Biochemist: The target is the quinol monooxygenase YgiN from Flavobacteriaceae: MEKVIIAQISVQASKTEAFLKLAKTMVAQSNAEAGCLQYRLLNEVDKETEFLFHEKYVNAEAIEIHNASEHFLDFVKNITPLLAKEPIIEVF

The starting nanobody, numbered sequentially along its chain, is: QVQLQESGGGLEQAGDSLRLSCAASGLTVSDDDMGWFRQAPGKEREFVAYIMAVFGITYYTNSVKGRFTISRDNAKNTVYLQMNSLKPEDTAVYYCARITEPSSRPKVEDADYWGQGTQVTVSS

Modelled complex:
Amino acid sequence: MEKVIIAQISVQASKTEAFLKLAKTMVAQSNAEAGCLQYRLLNEVDKETEFLFHEKYVNAEAIEIHNASEHFLDFVKNITPLLAKEPIIEVF
Amino acid sequence: QVQLQESGGGLEQAGDSLRLSCAASGLTVSDDDMGWFRQAPGKEREFVAYIMAVFGITYYTNSVKGRFTISRDNAKNTVYLQMNSLKPEDTAVYYCARITEPSSRPKVEDADYWGQGTQVTVSS
């Protein structure tokens, strides 16, 4: 049963270039996971600091594998000081 | 001064449920990765569960997956461990701690600000 994650990320105004560098690597590494069907990063029109990850996984176990991966844990550690507020995460 | 105070331990029968609480002062639980470890008699302290500050993602040791749930109440500055379907092997002193180096399975050296612990005893 496929799972979809929507993650809304707000980045500090002066930190978007640092965030984007890390996020592009995260997108590439996540799309290489066997259980990840799609991993996209989007930016809200006219809101330079507002980003959205649209993620699709083959099942809930694939999400667990993603969350335990080194690239995910490193990403979270490195972006935490760049965030303007807590992310909003929805799972469908 | 950071203090973590565990409560809610007790004597239970196998199959019962119990909820542990970890009240924090000197830190804000929503700002840190917070978790639970346990130590059975004669055993090393081992990881049980933690909740990541960012994204709220939860991690569990394999033996408790599907039975235990970690959560937090930011208004009460408290972390909880809901323990369902208790087994005799869950008997231990349970400790609350801050996780200082996140991973899928933190080690004892990856945690600090240990509480005093609360005893959970599960009889068959």

Structural biologist: Every structure and binding outcome here is a computed prediction rather than a measurement.

Biochemist: Does tryptophan in place of the binder's Tyr59, in CDR2, reduce affinity?

Structural biologist: Yes, predicted affinity falls. Tyrosine lies against the target's Asn67 and hydrogen-bonds to its backbone. Tryptophan also reaches Ala68 but loses that bond, which may matter more than the added packing. The starting design stays.

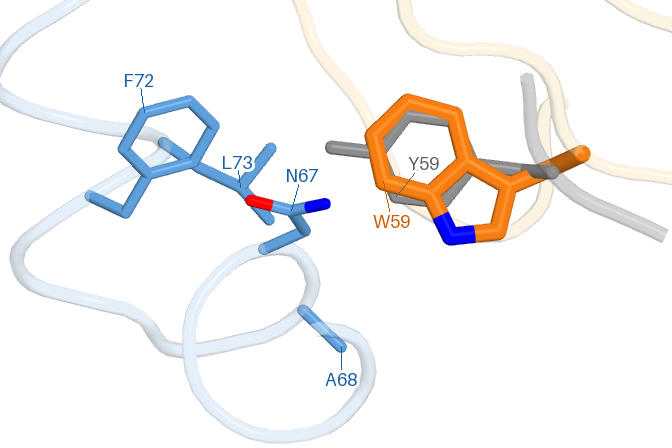
Tryptophan (orange) in place of Tyr59 (gray), with target residues Asn67, Ala68, Phe72 and Leu73 in blue. Here and below, any dashes link polar atoms that lie close in one sampled model; the text follows the consensus of the predictions, so the two can differ.

Biochemist: How does tyrosine in place of Ile57 in CDR2, with threonine in place of Ser103 in CDR3, rank against the running best?

Structural biologist: Below it, as modelled. Tyrosine keeps isoleucine's contacts with the target's Asn67 and Phe72 and adds Ile89, while position 103 only grazes Leu73 either way. The binder's Val54 loses the target's Val76, but neither mutation can be singled out.

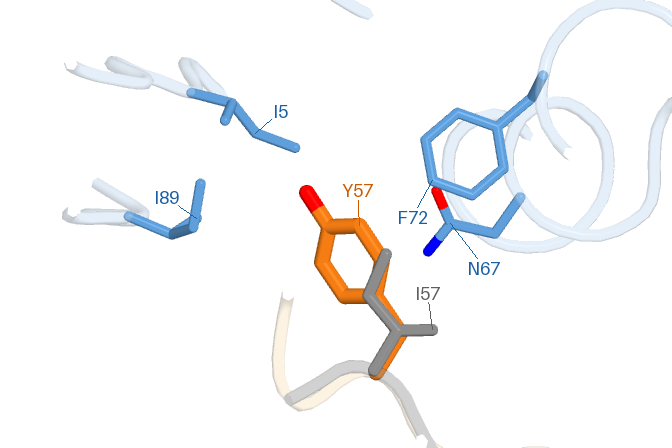
Tyrosine in place of Ile57, with the target's Asn67, Phe72 and Ile89.

Biochemist: Is tryptophan in place of Glu101, in CDR3, an improvement?

Structural biologist: No, it is a large predicted step backward. Glutamate's salt bridge to the target's Lys77 gives way to simple packing, and the binder's Val54 again leaves Val76. The lost charge pairing or the ring's bulk could be responsible.

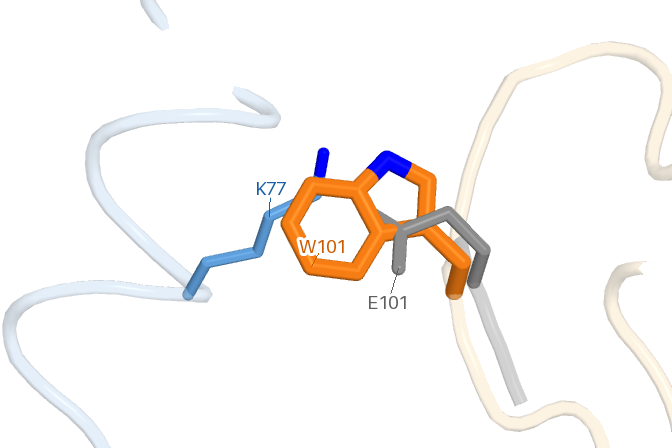
Tryptophan in place of Glu101, beside the target's Lys77.

Biochemist: How would tyrosine in place of Ile57, with threonine in place of Ser104 in CDR3, change engagement?

Structural biologist: It is expected to weaken it greatly. Position 57 still meets the target's Asn67 and Phe72, and position 104 still meets Ala68, so the contacts leave this unexplained.

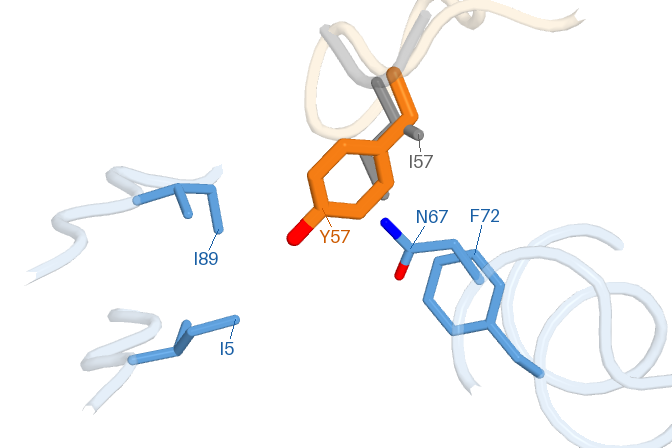
Tyrosine in place of Ile57, near the target's Asn67, Phe72 and Ile89.

Biochemist: Does tyrosine in place of Pro102, with threonine in place of Ser103, both in CDR3, reduce affinity?

Structural biologist: No, predicted affinity rises, and this becomes the running best. Proline has no stable contact, whereas tyrosine rests on the target's helical Val76 and Lys77; position 103 still only brushes Leu73. The binder's Val54 loses Val76 and its Glu101 loses the salt bridge, so that bridge is dispensable here. A ring suits valine and lysine's hydrocarbon stem, though this round cannot divide the credit.

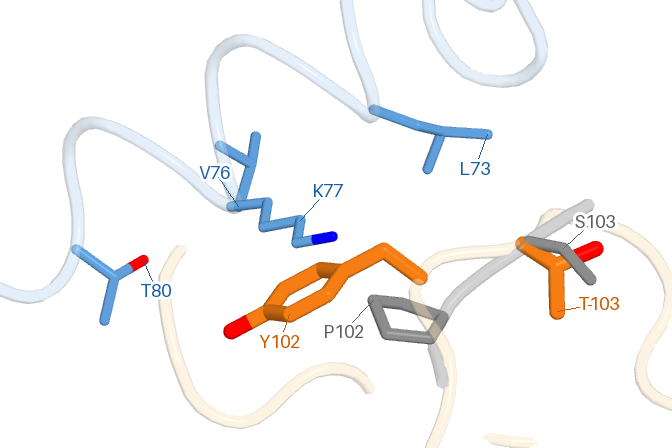
Tyrosine in place of Pro102 and threonine in place of Ser103, with the target's Leu73, Val76 and Lys77.

Biochemist: Where does phenylalanine in place of Met52, with tyrosine in place of Ile57, both in CDR2, rank?

Structural biologist: Far below the running best in the predictions. Both keep their target contacts, with position 52 adding Leu73 to Val76 and position 57 adding Ile89. Two larger rings may crowd the interface, but their effects are inseparable.

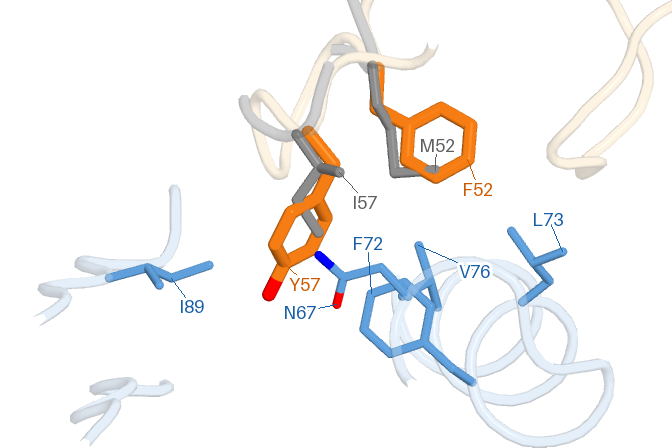
Phenylalanine in place of Met52 and tyrosine in place of Ile57, with the target's Phe72, Leu73, Val76 and Ile89.

Biochemist: Is asparagine in place of Asp33, in CDR1, an improvement?

Structural biologist: Yes, a predicted improvement, and it is carried forward. Neither side chain makes lasting contact with the target, although the binder's Phe55 gains the target's Leu83. Removing the negative charge may help indirectly, but the contacts do not show how.

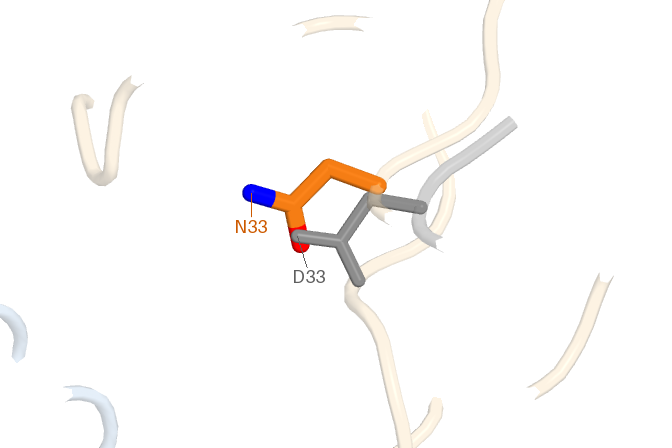
Asparagine in place of Asp33, with no target residue close enough to be drawn.

Biochemist: How would aspartate in place of Ile57, with asparagine in place of Thr103, change engagement?

Structural biologist: Modelled engagement weakens sharply. Position 57 loses the target's Asn67 and keeps Phe72, probably a poor neighbour for a carboxylate. Position 103 remains marginal, and the binder's Tyr102 gains Leu73. Either mutation could contribute.

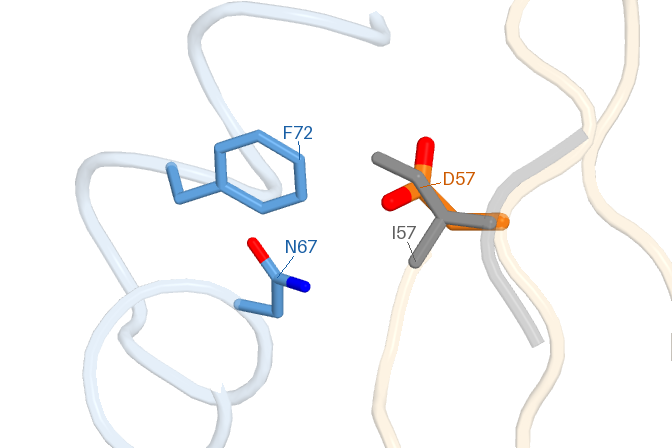
Aspartate in place of Ile57, with the target's Asn67 and Phe72.

Biochemist: Does leucine in place of Phe55, with histidine in place of Tyr59, both in CDR2, reduce affinity?

Structural biologist: Yes, computed affinity drops steeply. Phenylalanine sits among the target's hydrophobic Val76, Ile79, Leu83 and Pro87, and the smaller leucine loses Leu83. Histidine keeps the Asn67 backbone bond and adds Ala68, while the binder's Met52 moves from Val76 to Leu73. This round alone cannot assign the loss.

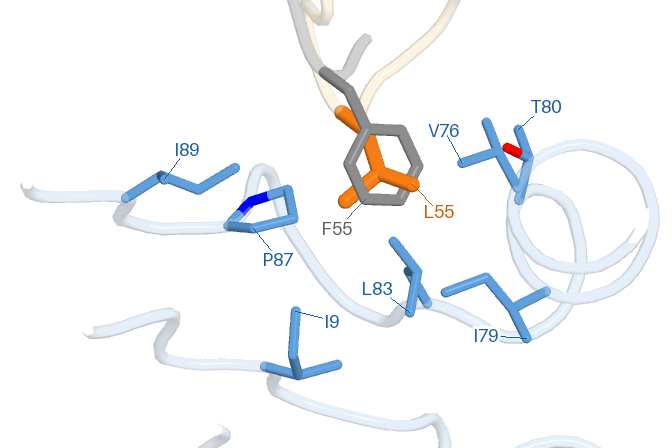
Leucine in place of Phe55, among the target's Val76, Ile79, Leu83 and Pro87.

Biochemist: How does methionine in place of Phe55, with glutamate in place of Tyr102, rank?

Structural biologist: Far below the running best, as computed. Methionine trades the target's Ile79 and Leu83 for Phe72, Ile89 and a backbone hydrogen bond to Glu86. Glutamate gives up Val76 and Lys77 and scarcely reaches Leu73. Losing either ring could be costly.

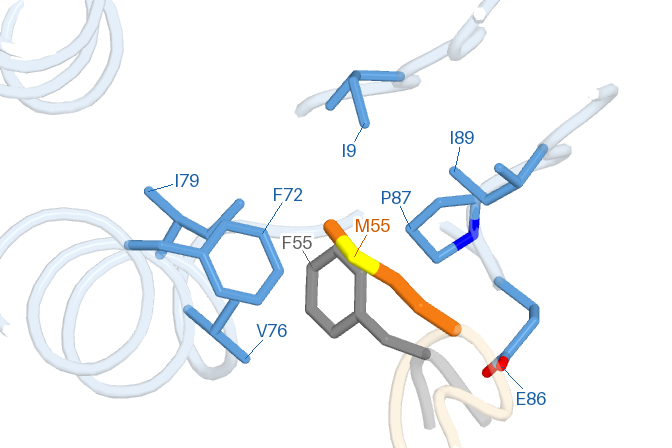
Methionine in place of Phe55, with the target's Phe72, Val76, Glu86, Pro87 and Ile89.

Biochemist: Is leucine in place of Tyr59 an improvement?

Structural biologist: No, a predicted step backward. Leucine touches the target's Asn67 and Ala68, but its side chain cannot hydrogen-bond. As with tryptophan, extra packing here and elsewhere apparently fails to compensate.

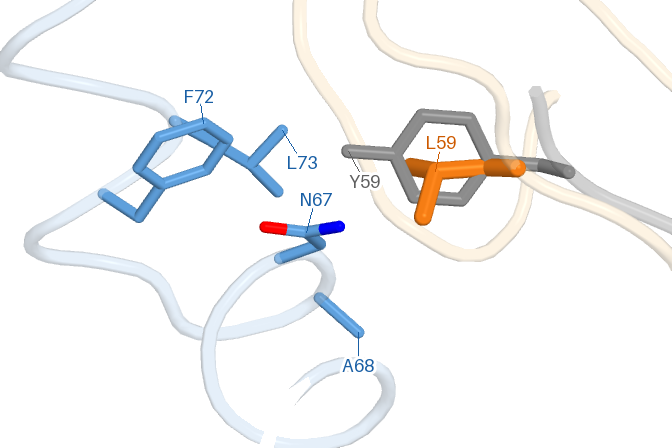
Leucine in place of Tyr59, beside the target's Asn67 and Ala68.

Biochemist: How would tyrosine in place of Phe55 change engagement?

Structural biologist: It weakens it in the model. The ring gains the target's Ile9, Phe72 and Ile89 but loses Leu83. Its hydroxyl finds no hydrogen-bond partner on the target, and burying it among hydrophobic residues is probably unfavorable.

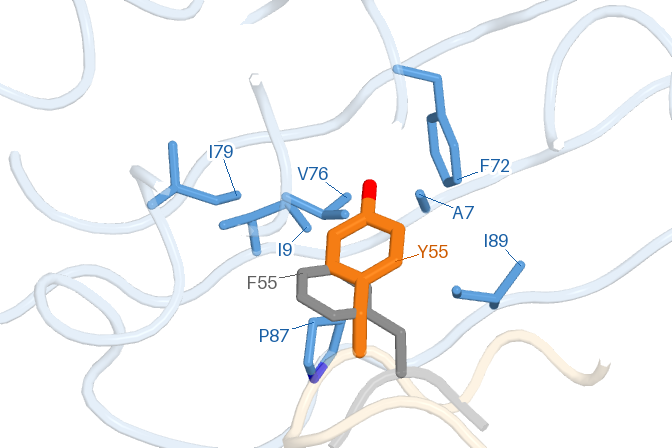
Tyrosine in place of Phe55, among the target's Ile9, Phe72, Val76, Ile79, Pro87 and Ile89.

Biochemist: Does histidine in place of Tyr59, on its own, reduce affinity?

Structural biologist: Yes, predicted affinity falls a long way. Histidine touches the target's Asn67 and Ala68 without the backbone bond, and a new hydrogen bond from the binder's framework Asn74 to the target's Glu86 brings no rescue. The earlier histidine variant keeps the backbone bond and also fares badly, so tyrosine's size and shape may matter too.

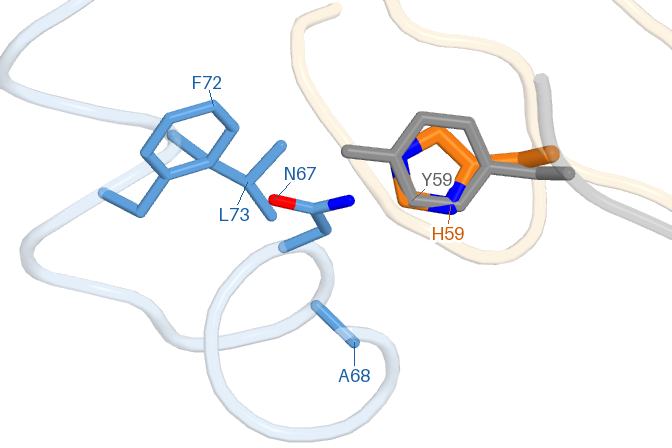
Histidine in place of Tyr59, beside the target's Asn67 and Ala68.

Biochemist: Where does asparagine in place of Ser30 in CDR1, with glutamine in place of Tyr102, rank?

Structural biologist: Below the running best, by prediction. Asparagine hydrogen-bonds to the target's Glu86, where serine has no stable contact. Glutamine keeps Lys77 but swaps Val76 for Leu73. Lost aromatic packing may outweigh the new bond, though neither mutation is isolated.

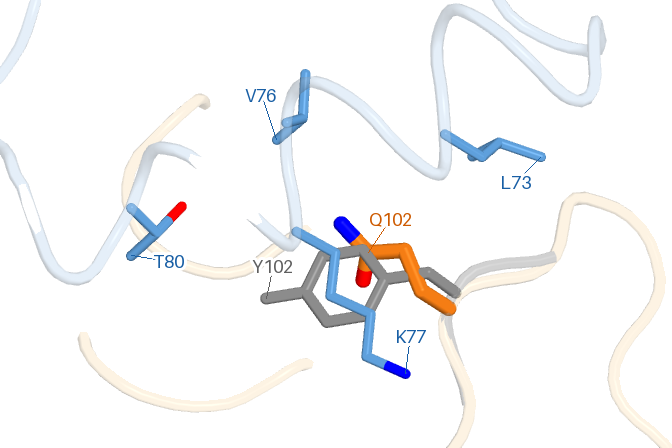
Glutamine in place of Tyr102, with the target's Leu73, Val76 and Lys77.

Biochemist: Is proline in place of Tyr102, restoring the original residue, an improvement?

Structural biologist: No, a modelled step backward. Proline touches the target's Lys77 but not Val76, and the binder's Phe55 shifts from Ile79 and Leu83 toward Ile9 and Phe72. Since Thr103 stays, this shows a predicted benefit from tyrosine itself, plausibly through covering Val76.

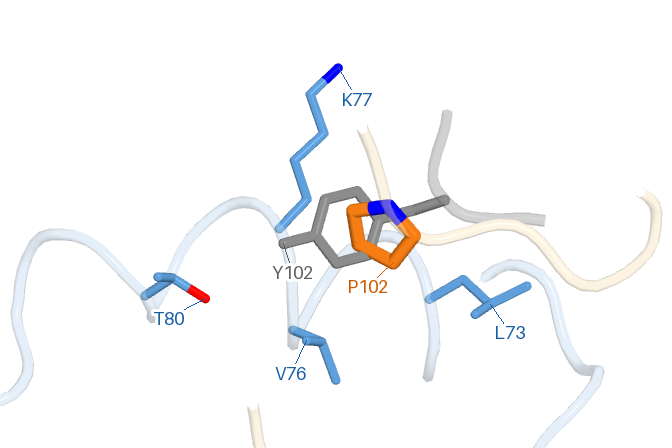
Proline in place of Tyr102, with the target's Val76 and Lys77.

Biochemist: How would methionine in place of Ile57 change engagement?

Structural biologist: Predicted engagement weakens greatly. Both side chains meet the target's Asn67 and Phe72, while the binder's Phe55 trades Leu83 for Ile9 and Ile89. The contacts hardly explain so large a drop, but isoleucine's compact, branched shape may fit better than a flexible chain.

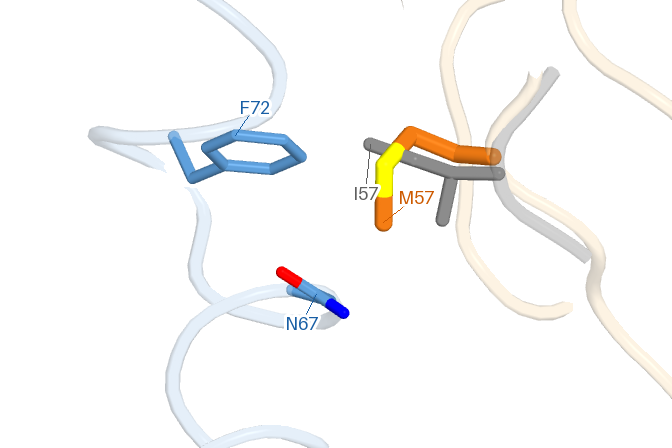
Methionine in place of Ile57, with the target's Asn67 and Phe72.

Biochemist: Which design comes out best overall?

Structural biologist: The one with asparagine in place of Asp33, tyrosine in place of Pro102 and threonine in place of Ser103. It is predicted to bind far better than the start, with a confidently modelled interface. Its sequence is: QVQLQESGGGLEQAGDSLRLSCAASGLTVSDDNMGWFRQAPGKEREFVAYIMAVFGITYYTNSVKGRFTISRDNAKNTVYLQMNSLKPEDTAVYYCARITEYTSRPKVEDADYWGQGTQVTVSS

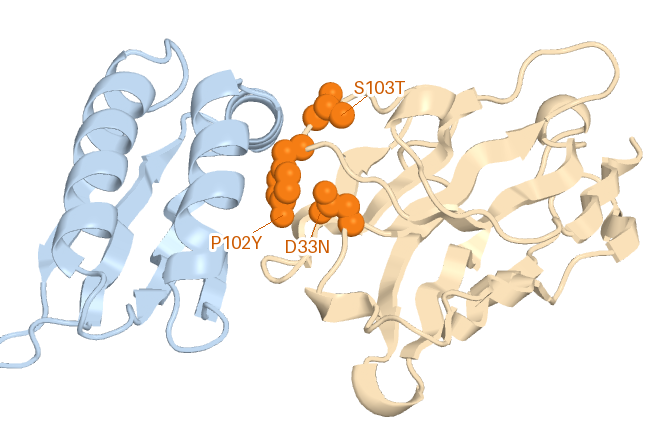
The final complex, with the target pale blue, the binder pale orange and the side chains that differ from the start as orange spheres.

Biochemist: What does this target want from a binder?

Structural biologist: The predictions favor close hydrophobic packing, mostly from CDR2. The binder's Phe55 supplies a nonpolar ring for the target's Val76, Ile79, Leu83 and Pro87. Compact, branched Ile57 suits Asn67 and Phe72, and Tyr59 provides a ring that hydrogen-bonds to the Asn67 backbone. In CDR3, they favor aromatic Tyr102 across Val76 and Lys77, and in CDR1, neutral asparagine over aspartate at position 33.

The binder's Met52 on Val76, Val54 on Thr80 and Pro87, Ser104 on Ala68, and a salt bridge from framework Lys65 to Glu64 complete the modelled interface, though none is tested alone. Thr103 has no demonstrated benefit of its own.

The predictions argue against a hydroxyl on the ring at 55, tryptophan at 101, giving up the ring at 102, and every replacement tried for Ile57 or Tyr59. Touching more target residues is no reliable guide, since many variants add contacts and still rank lower.